Mutational analysis of a minibinder against a Eubacteriales acetyltransferase

The target is a predicted acetyltransferase from Eubacteriales, and the chain used here may be a single domain of the protein. The site lies near the chain's C-terminus and spans helix, strand and loop surfaces. All structures and effects on binding are computed rather than measured, and may be mistaken.

Target sequence: MNCELKKLSPDDGRDIYDMLQKLPKDENGFTNGCSGLTYEEFKKWLVKNNNMSNGIGIEEWMVPQNNYWLFIDGIPVGMGKLRHYLTDKLRKDGGHIGYSILLDYRNKGYGKILLKMLIDCAKDMKIDRLLLMVHNHNVTSIKTALANDGIIEKVDSKCHFIWIENKY

Starting 79-residue minibinder: MSLEEKVKELLKKYGLDEKDVDFSFYYDEDDKDLYFILKINGEYYSALFDYDGGKAKASLKIDEKIFNILKKIAKEIFK

The predicted pose of the binder on its target:
Amino acid sequence: MNCELKKLSPDDGRDIYDMLQKLPKDENGFTNGCSGLTYEEFKKWLVKNNNMSNGIGIEEWMVPQNNYWLFIDGIPVGMGKLRHYLTDKLRKDGGHIGYSILLDYRNKGYGKILLKMLIDCAKDMKIDRLLLMVHNHNVTSIKTALANDGIIEKVDSKCHFIWIENKY
Amino acid sequence: MSLEEKVKELLKKYGLDEKDVDFSFYYDEDDKDLYFILKINGEYYSALFDYDGGKAKASLKIDEKIFNILKKIAKEIFK
Repeated sequence: MNCELKKLSPDDGRDIYDMLQKLPKDENGFTNGCSGLTYEEFKKWLVKNNNMSNGIGIEEWMVPQNNYWLFIDGIPVGMGKLRHYLTDKLRKDGGHIGYSILLDYRNKGYGKILLKMLIDCAKDMKIDRLLLMVHNHNVTSIKTALANDGIIEKVDSKCHFIWIENKY
Repeated sequence: MSLEEKVKELLKKYGLDEKDVDFSFYYDEDDKDLYFILKINGEYYSALFDYDGGKAKASLKIDEKIFNILKKIAKEIFK
């Protein structure tokens, strides 16, 4: 089994577009901003998000964010988001990392692989600690974070606040 | 007896059936883990027991007595 994580590029094509039309628009706090776009709108969305990952064209209240695609044996099966740092708002809603796996590829361990690879990307960016905010009913994602050595900071009525420490 | 009824009986046996205690739990037969979310006096706690791996994870602010009771319950469920 060949697993590859690729960063969003303006050159991404139809395979990524098709995957994103199958990925839920809004699920468990993860938003797929490409859901329902035409292919031409998707190409513009790629450029915008590539620029945002470099801090270009972002509003003052926003942070740079990387988007990634998980490929399994050459097939895109999921999307990951990695924010470069936290604001006070992100500490309360969103955290550093969000990810989503296509419905047909769930319960195969791909979420755990995707999260591990995102943690490795964060390590390369020298992000010391990663905050994941997981809805209380999303037991699969809670178990995934804990399997990556996450430590529960607190639980509220909506979310678990889970920290993963990077060592470099 | 259902798994939910068994867990409720064990909670009573170990003294966690007091007022203002709500709980949910999730059992994964394949992974052999048991996950609790508790609301006690307006505050939320959780614990995950991975019986096959011998691991237990909890929120940092969970009462040690409550955690130990949940550990006993998980051990009895996985017998």

The site comprises helical V139, I142, K143, L146 and A147, strand residues I151 to V155 and H160, and loop residues N136, D156 and S157. Throughout, residues numbered 136 or higher are the target's, and lower numbers are the binder's. Each mutant is made from and compared with the current lead, initially the starting design.

D28N, in the binder's first strand, is predicted to diminish binding. D28 forms a salt bridge with K143, whereas N28 has no lasting contact with the target. The two side chains are similar in size, so the missing negative charge is the likely cause. D28 is kept.

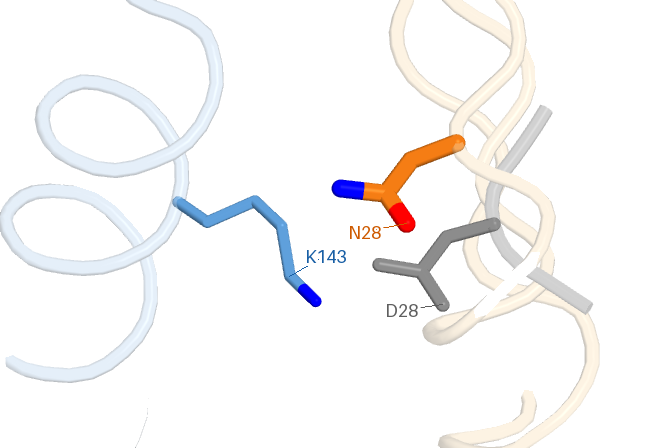
D28N beside target K143, with the old side chain in gray, the new one in orange and the target residue in blue. In every panel, a dashed line is a polar contact in that particular model; the discussion ignores those that don't recur across predictions.

The loop mutation K61N gives a predicted gain and becomes the current lead. Neither lysine nor asparagine touches the target consistently, so the contacts do not explain the improvement.

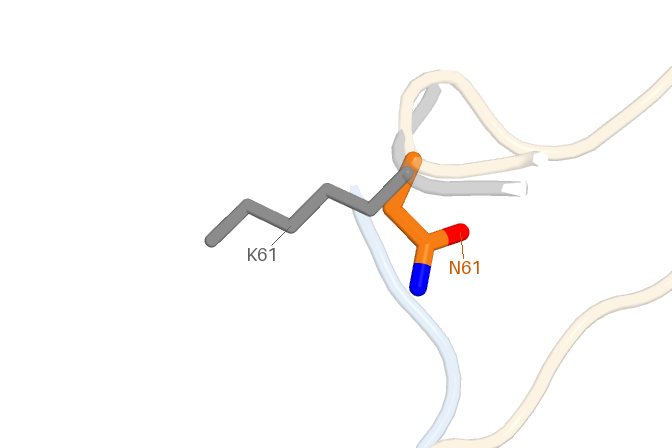
K61N, with no target residue near enough to draw.

With D33Y, in the second strand, the modelled interface deteriorates. Tyrosine rests against K143 but cannot replace the aspartate's salt bridge to it. Elsewhere, Y35 gains a hydrogen bond to the N136 backbone, L48 loses contact with K143, and K57 loses a hydrogen bond to the L146 backbone. Charge pairing appears to suit K143 better than aromatic packing, and the mutation is dropped.

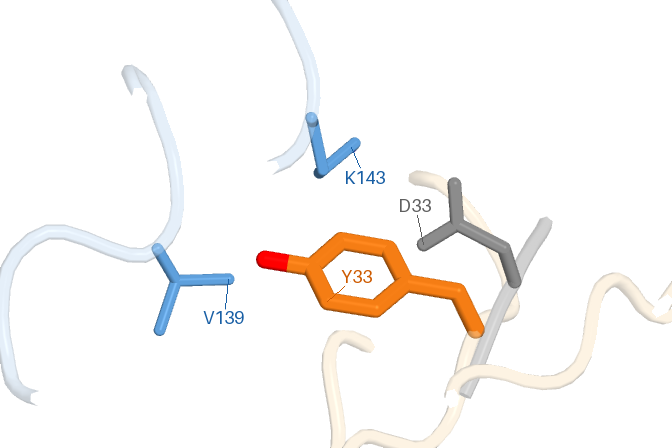
D33Y with target V139 and K143.

I37T/Y44T produces a large predicted loss and is discarded. On the second strand, I37 lies against N136 and H160, while T37 only grazes H160. On the third, Y44 covers V155, D156 and S157, while T44 reaches only V155. The smaller side chains probably leave this patch poorly covered, although their separate effects are unresolved.

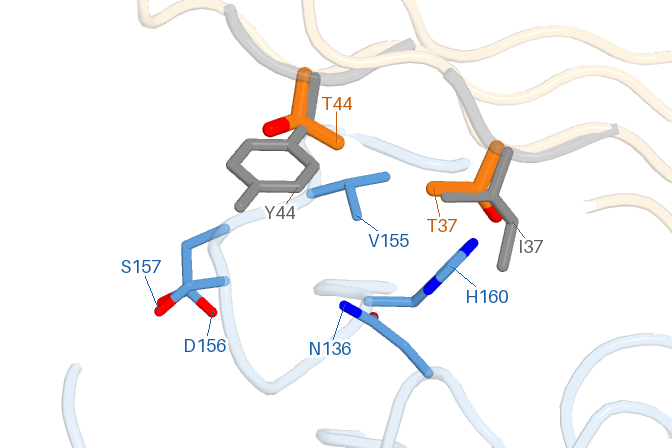
I37T/Y44T with target N136, V155, D156, S157 and H160.

Y44Q leaves predicted binding about the same. Glutamine gives up the tyrosine's contact with S157, stays against V155 and D156, and adds a hydrogen bond to the D156 backbone. That bond may offset the loss of the ring. The current lead retains Y44.

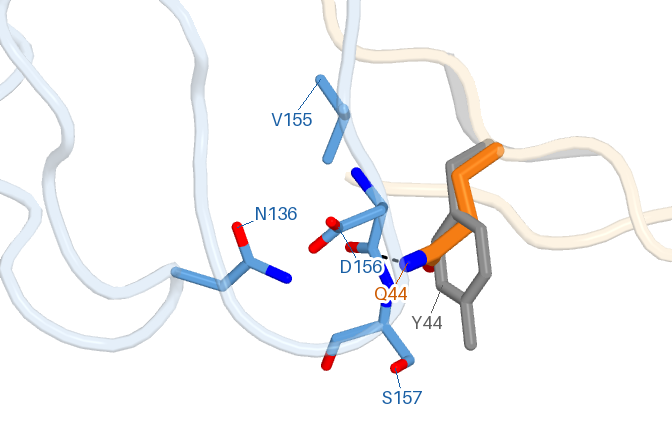
Y44Q with target N136, V155, D156 and S157.

The second-strand mutant Y35F/I40V is expected to be a stronger binder, and both mutations are carried forward. F35 sits against V139, I142 and H160 as tyrosine does, but lacks the hydrogen bond to H160. Position 40 makes no persistent contact before or after. Phenylalanine may suit this largely nonpolar patch because it has no hydroxyl to desolvate, but an effect of I40V within the binder cannot be excluded.

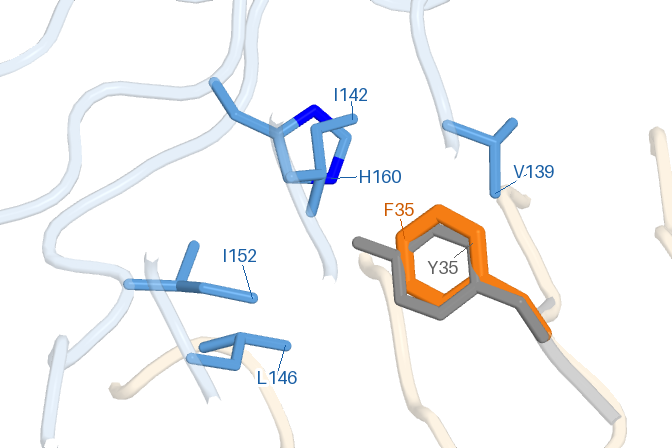
Y35F with target V139, I142, L146, I152 and H160.

I66V, in the binder's second helix, has no appreciable effect on predicted affinity and is not adopted. Neither side chain engages the target steadily, consistent with a conservative change outside the interface.

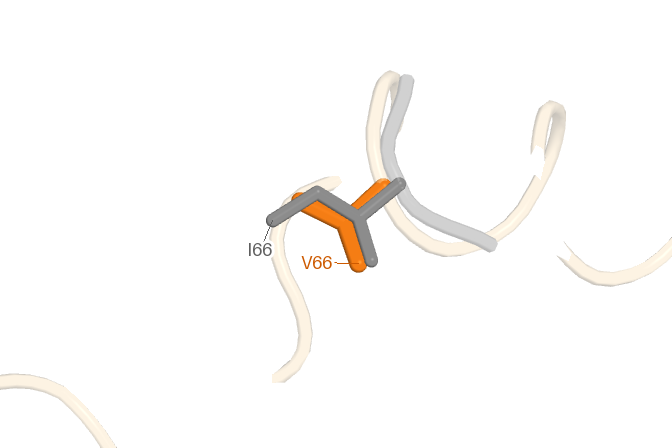
I66V, with no target residue within drawing range.

For F35M/Y44W/S46M/L60A, the modelled interface deteriorates sharply. M35 keeps V139 and I142 but loses H160, while W44 covers the same residues as tyrosine. M46 lies against I152, V155 and H160 without the serine's hydrogen bond to H160. In a binder loop, A60 preserves the main-chain hydrogen bond with I152 but loses the leucine's packing against I151 and E153. L48 also parts from L146. Disruption around H160 and reduced packing along the target strand are plausible causes, though no single mutation can be blamed. None is kept.

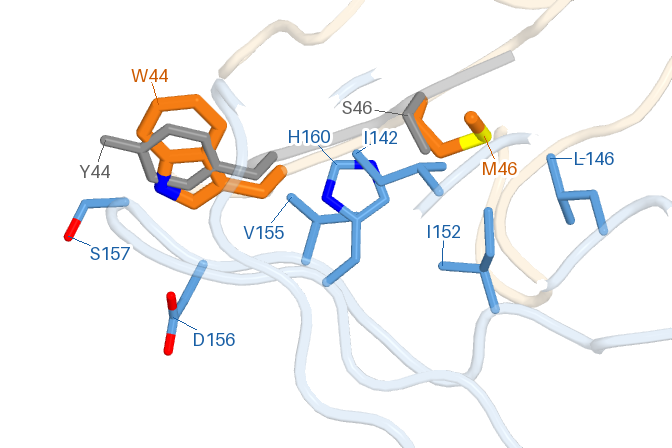
Y44W/S46M with target I142, L146, I152, V155, D156, S157 and H160.

Y26H/I37L/G54E/A58P is predicted to boost binding and becomes the current lead. H26, on the first strand, meets V139 as tyrosine does, and L37 retains N136 but loses H160. Loop position 54 has no stable contact in either form, and position 58, on the fourth strand, still only brushes I152. These contacts neither explain the gain nor single out a mutation.

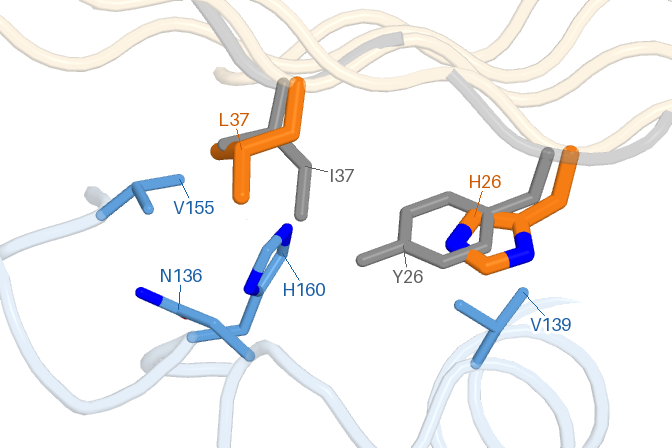
Y26H/I37L with target N136, V139, V155 and H160.

Predicted binding is essentially unchanged by F36L/I73V, which is set aside. These positions, in the second strand and second helix, lack sustained target contact with either the original or the smaller hydrophobic side chains.

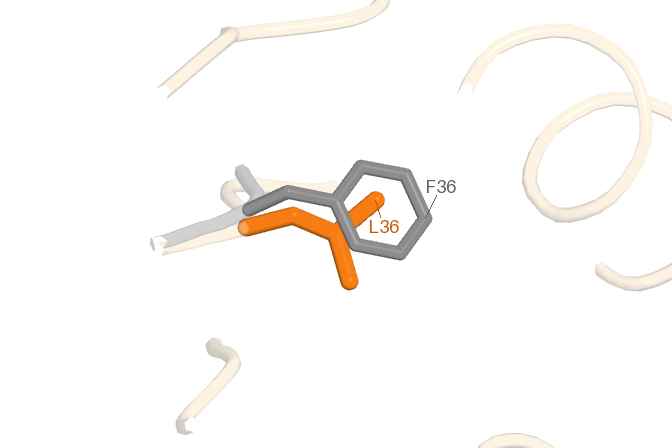
F36L, with no target residue close enough to show.

L37Q/K39E/V40I/K57S is expected to bind about as well as the current lead, which stays in place. Q37 exchanges the leucine's packing against N136 for a hydrogen bond to that residue's backbone and contact with H160. On the fourth strand, S57 remains against L146 but loses the lysine's hydrogen bond to its backbone. Positions 39 and 40 remain without steady partners on the target. The gained and lost interactions may cancel, or each may matter little.

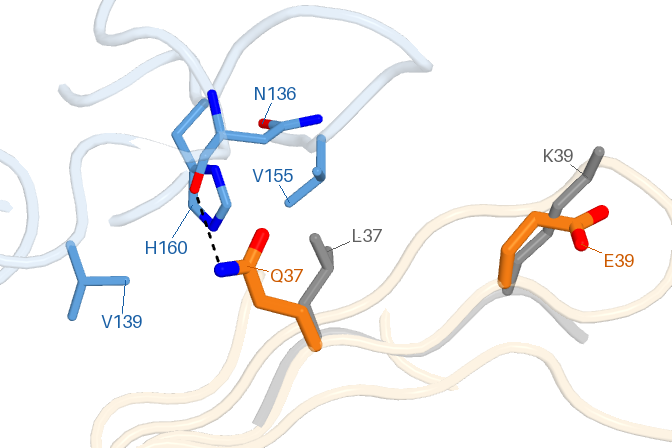
L37Q/K39E with target N136, V139, V155 and H160.

L48V/K57V is expected to reduce affinity and is rejected. L48, on the third strand, spans K143 and L146, whereas valine reaches only L146. V57 also touches L146 but cannot hydrogen-bond through its side chain, and D33 gains some packing against K143. Because the preceding mutant loses the same hydrogen bond without a net penalty, the shortening at 48 is a reasonable suspect, although neither mutation is tested alone.

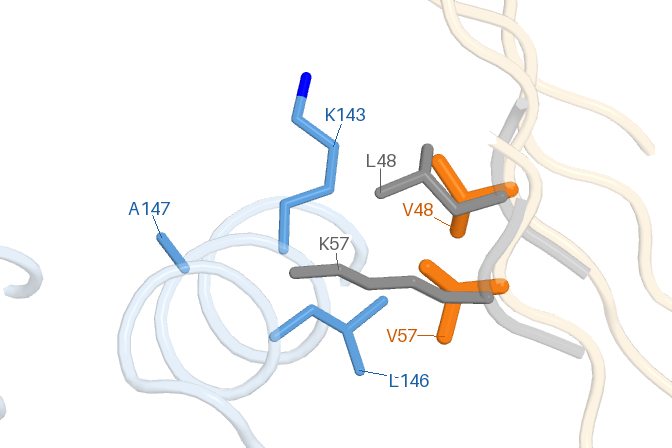
L48V/K57V with target K143, L146 and A147.

Y44M/N61W yields neither a predicted gain nor a loss and is not carried forward. Methionine holds V155 and D156 but releases S157. N61 skims E153 and K154, the bulkier W61 skims only E153, and neighbouring L60 loses contact with I151. Together with Y44Q, this suggests that position 44 can do without an aromatic ring.

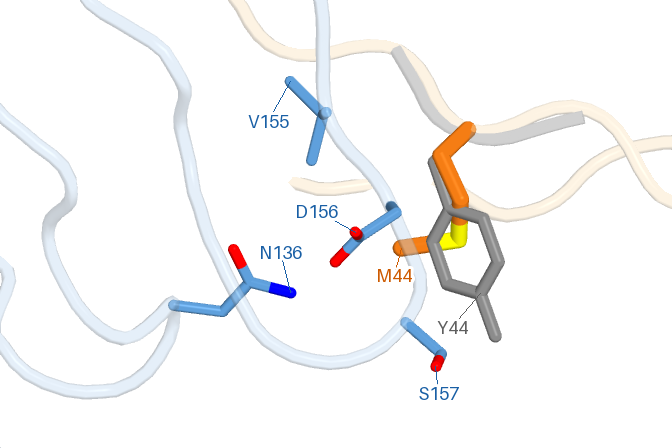
Y44M with target N136, V155, D156 and S157.

L37A makes little difference to modelled binding, and L37 is retained. Alanine loses the leucine's contact with N136 and forms no stable replacement, so that contact seems dispensable. By inference, the large predicted loss with I37T/Y44T may owe more to Y44T or to the combination, though the background differs.

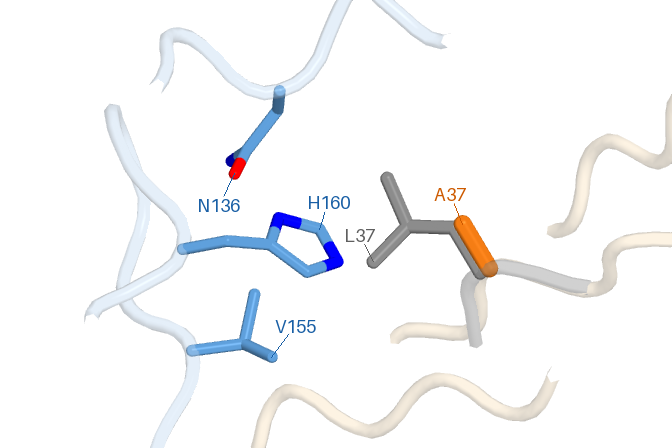
L37A with target N136, V155 and H160.

The loop mutation S59A is predicted to be neutral. Both side chains rest against I152, suggesting that the serine hydroxyl contributes little there. The current lead keeps S59.

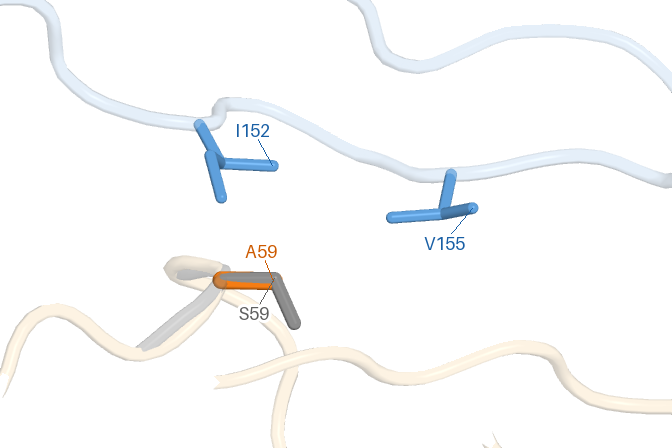
S59A with target I152 and V155.

D33Q/Y44R/K57I/S59W is expected to be a far weaker binder and is discarded. In the current lead, D33 pairs with K143, Y44 covers V155 to S157, K57 hydrogen-bonds to the L146 backbone, and S59 touches I152. The mutant cannot be placed reliably on the target, so its contacts are unknown. Removing the charge at 33 and adding bulk at 59 are possible contributors, but neither is isolated.

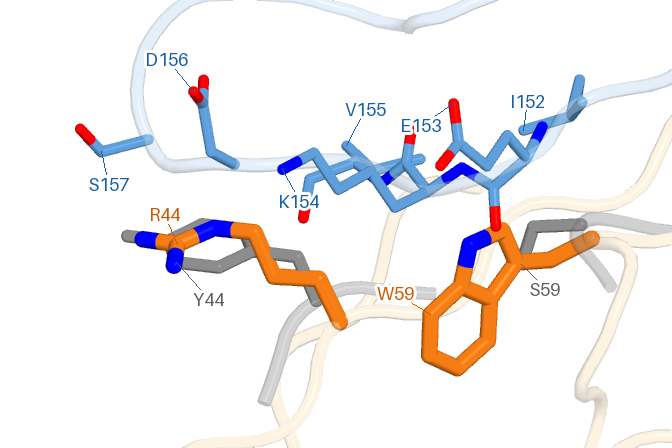
Y44R/S59W with target I152, E153, K154, V155, D156 and S157.

The best design overall is Y26H/Y35F/I37L/I40V/G54E/A58P/K61N. It is predicted to bind far better than the starting design, and its interface is modelled with confidence.

Final sequence: MSLEEKVKELLKKYGLDEKDVDFSFHYDEDDKDLFFLLKVNGEYYSALFDYDGEKAKPSLNIDEKIFNILKKIAKEIFK

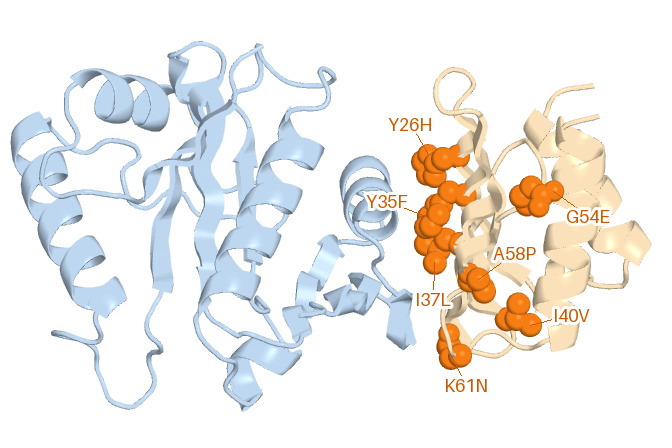
The final complex, with the target in pale blue, the binder in pale orange and side chains that differ from the start as orange spheres.

The predictions favor a binder that surrounds target K143 with acidic side chains. D28, D31 and D33 all form salt bridges to it, and single mutations support the need for charge at 28 and 33. The rest of that helix appears to suit close packing, with H26 against V139, F35 against V139, I142 and nearby H160, and the long L48 and K57 side chains against L146. Along the target strands, the favored arrangement has a small hydrogen-bonding residue at 46 for H160, serine or alanine at 59 beside I152, and leucine at 60, which meets I151 and E153 while its backbone pairs with I152. Position 44 accepts tyrosine, glutamine or methionine, each long enough to reach both V155 and D156, and position 37 is comparatively tolerant. Asparagine is favored over lysine at 61, for reasons the contacts do not reveal.

The predictions argue most directly against removing the charges at 28 and 33. On the less specific evidence of combined mutations, they also disfavor short side chains at 44, 48 and 60 and bulky ones at 46 and 59.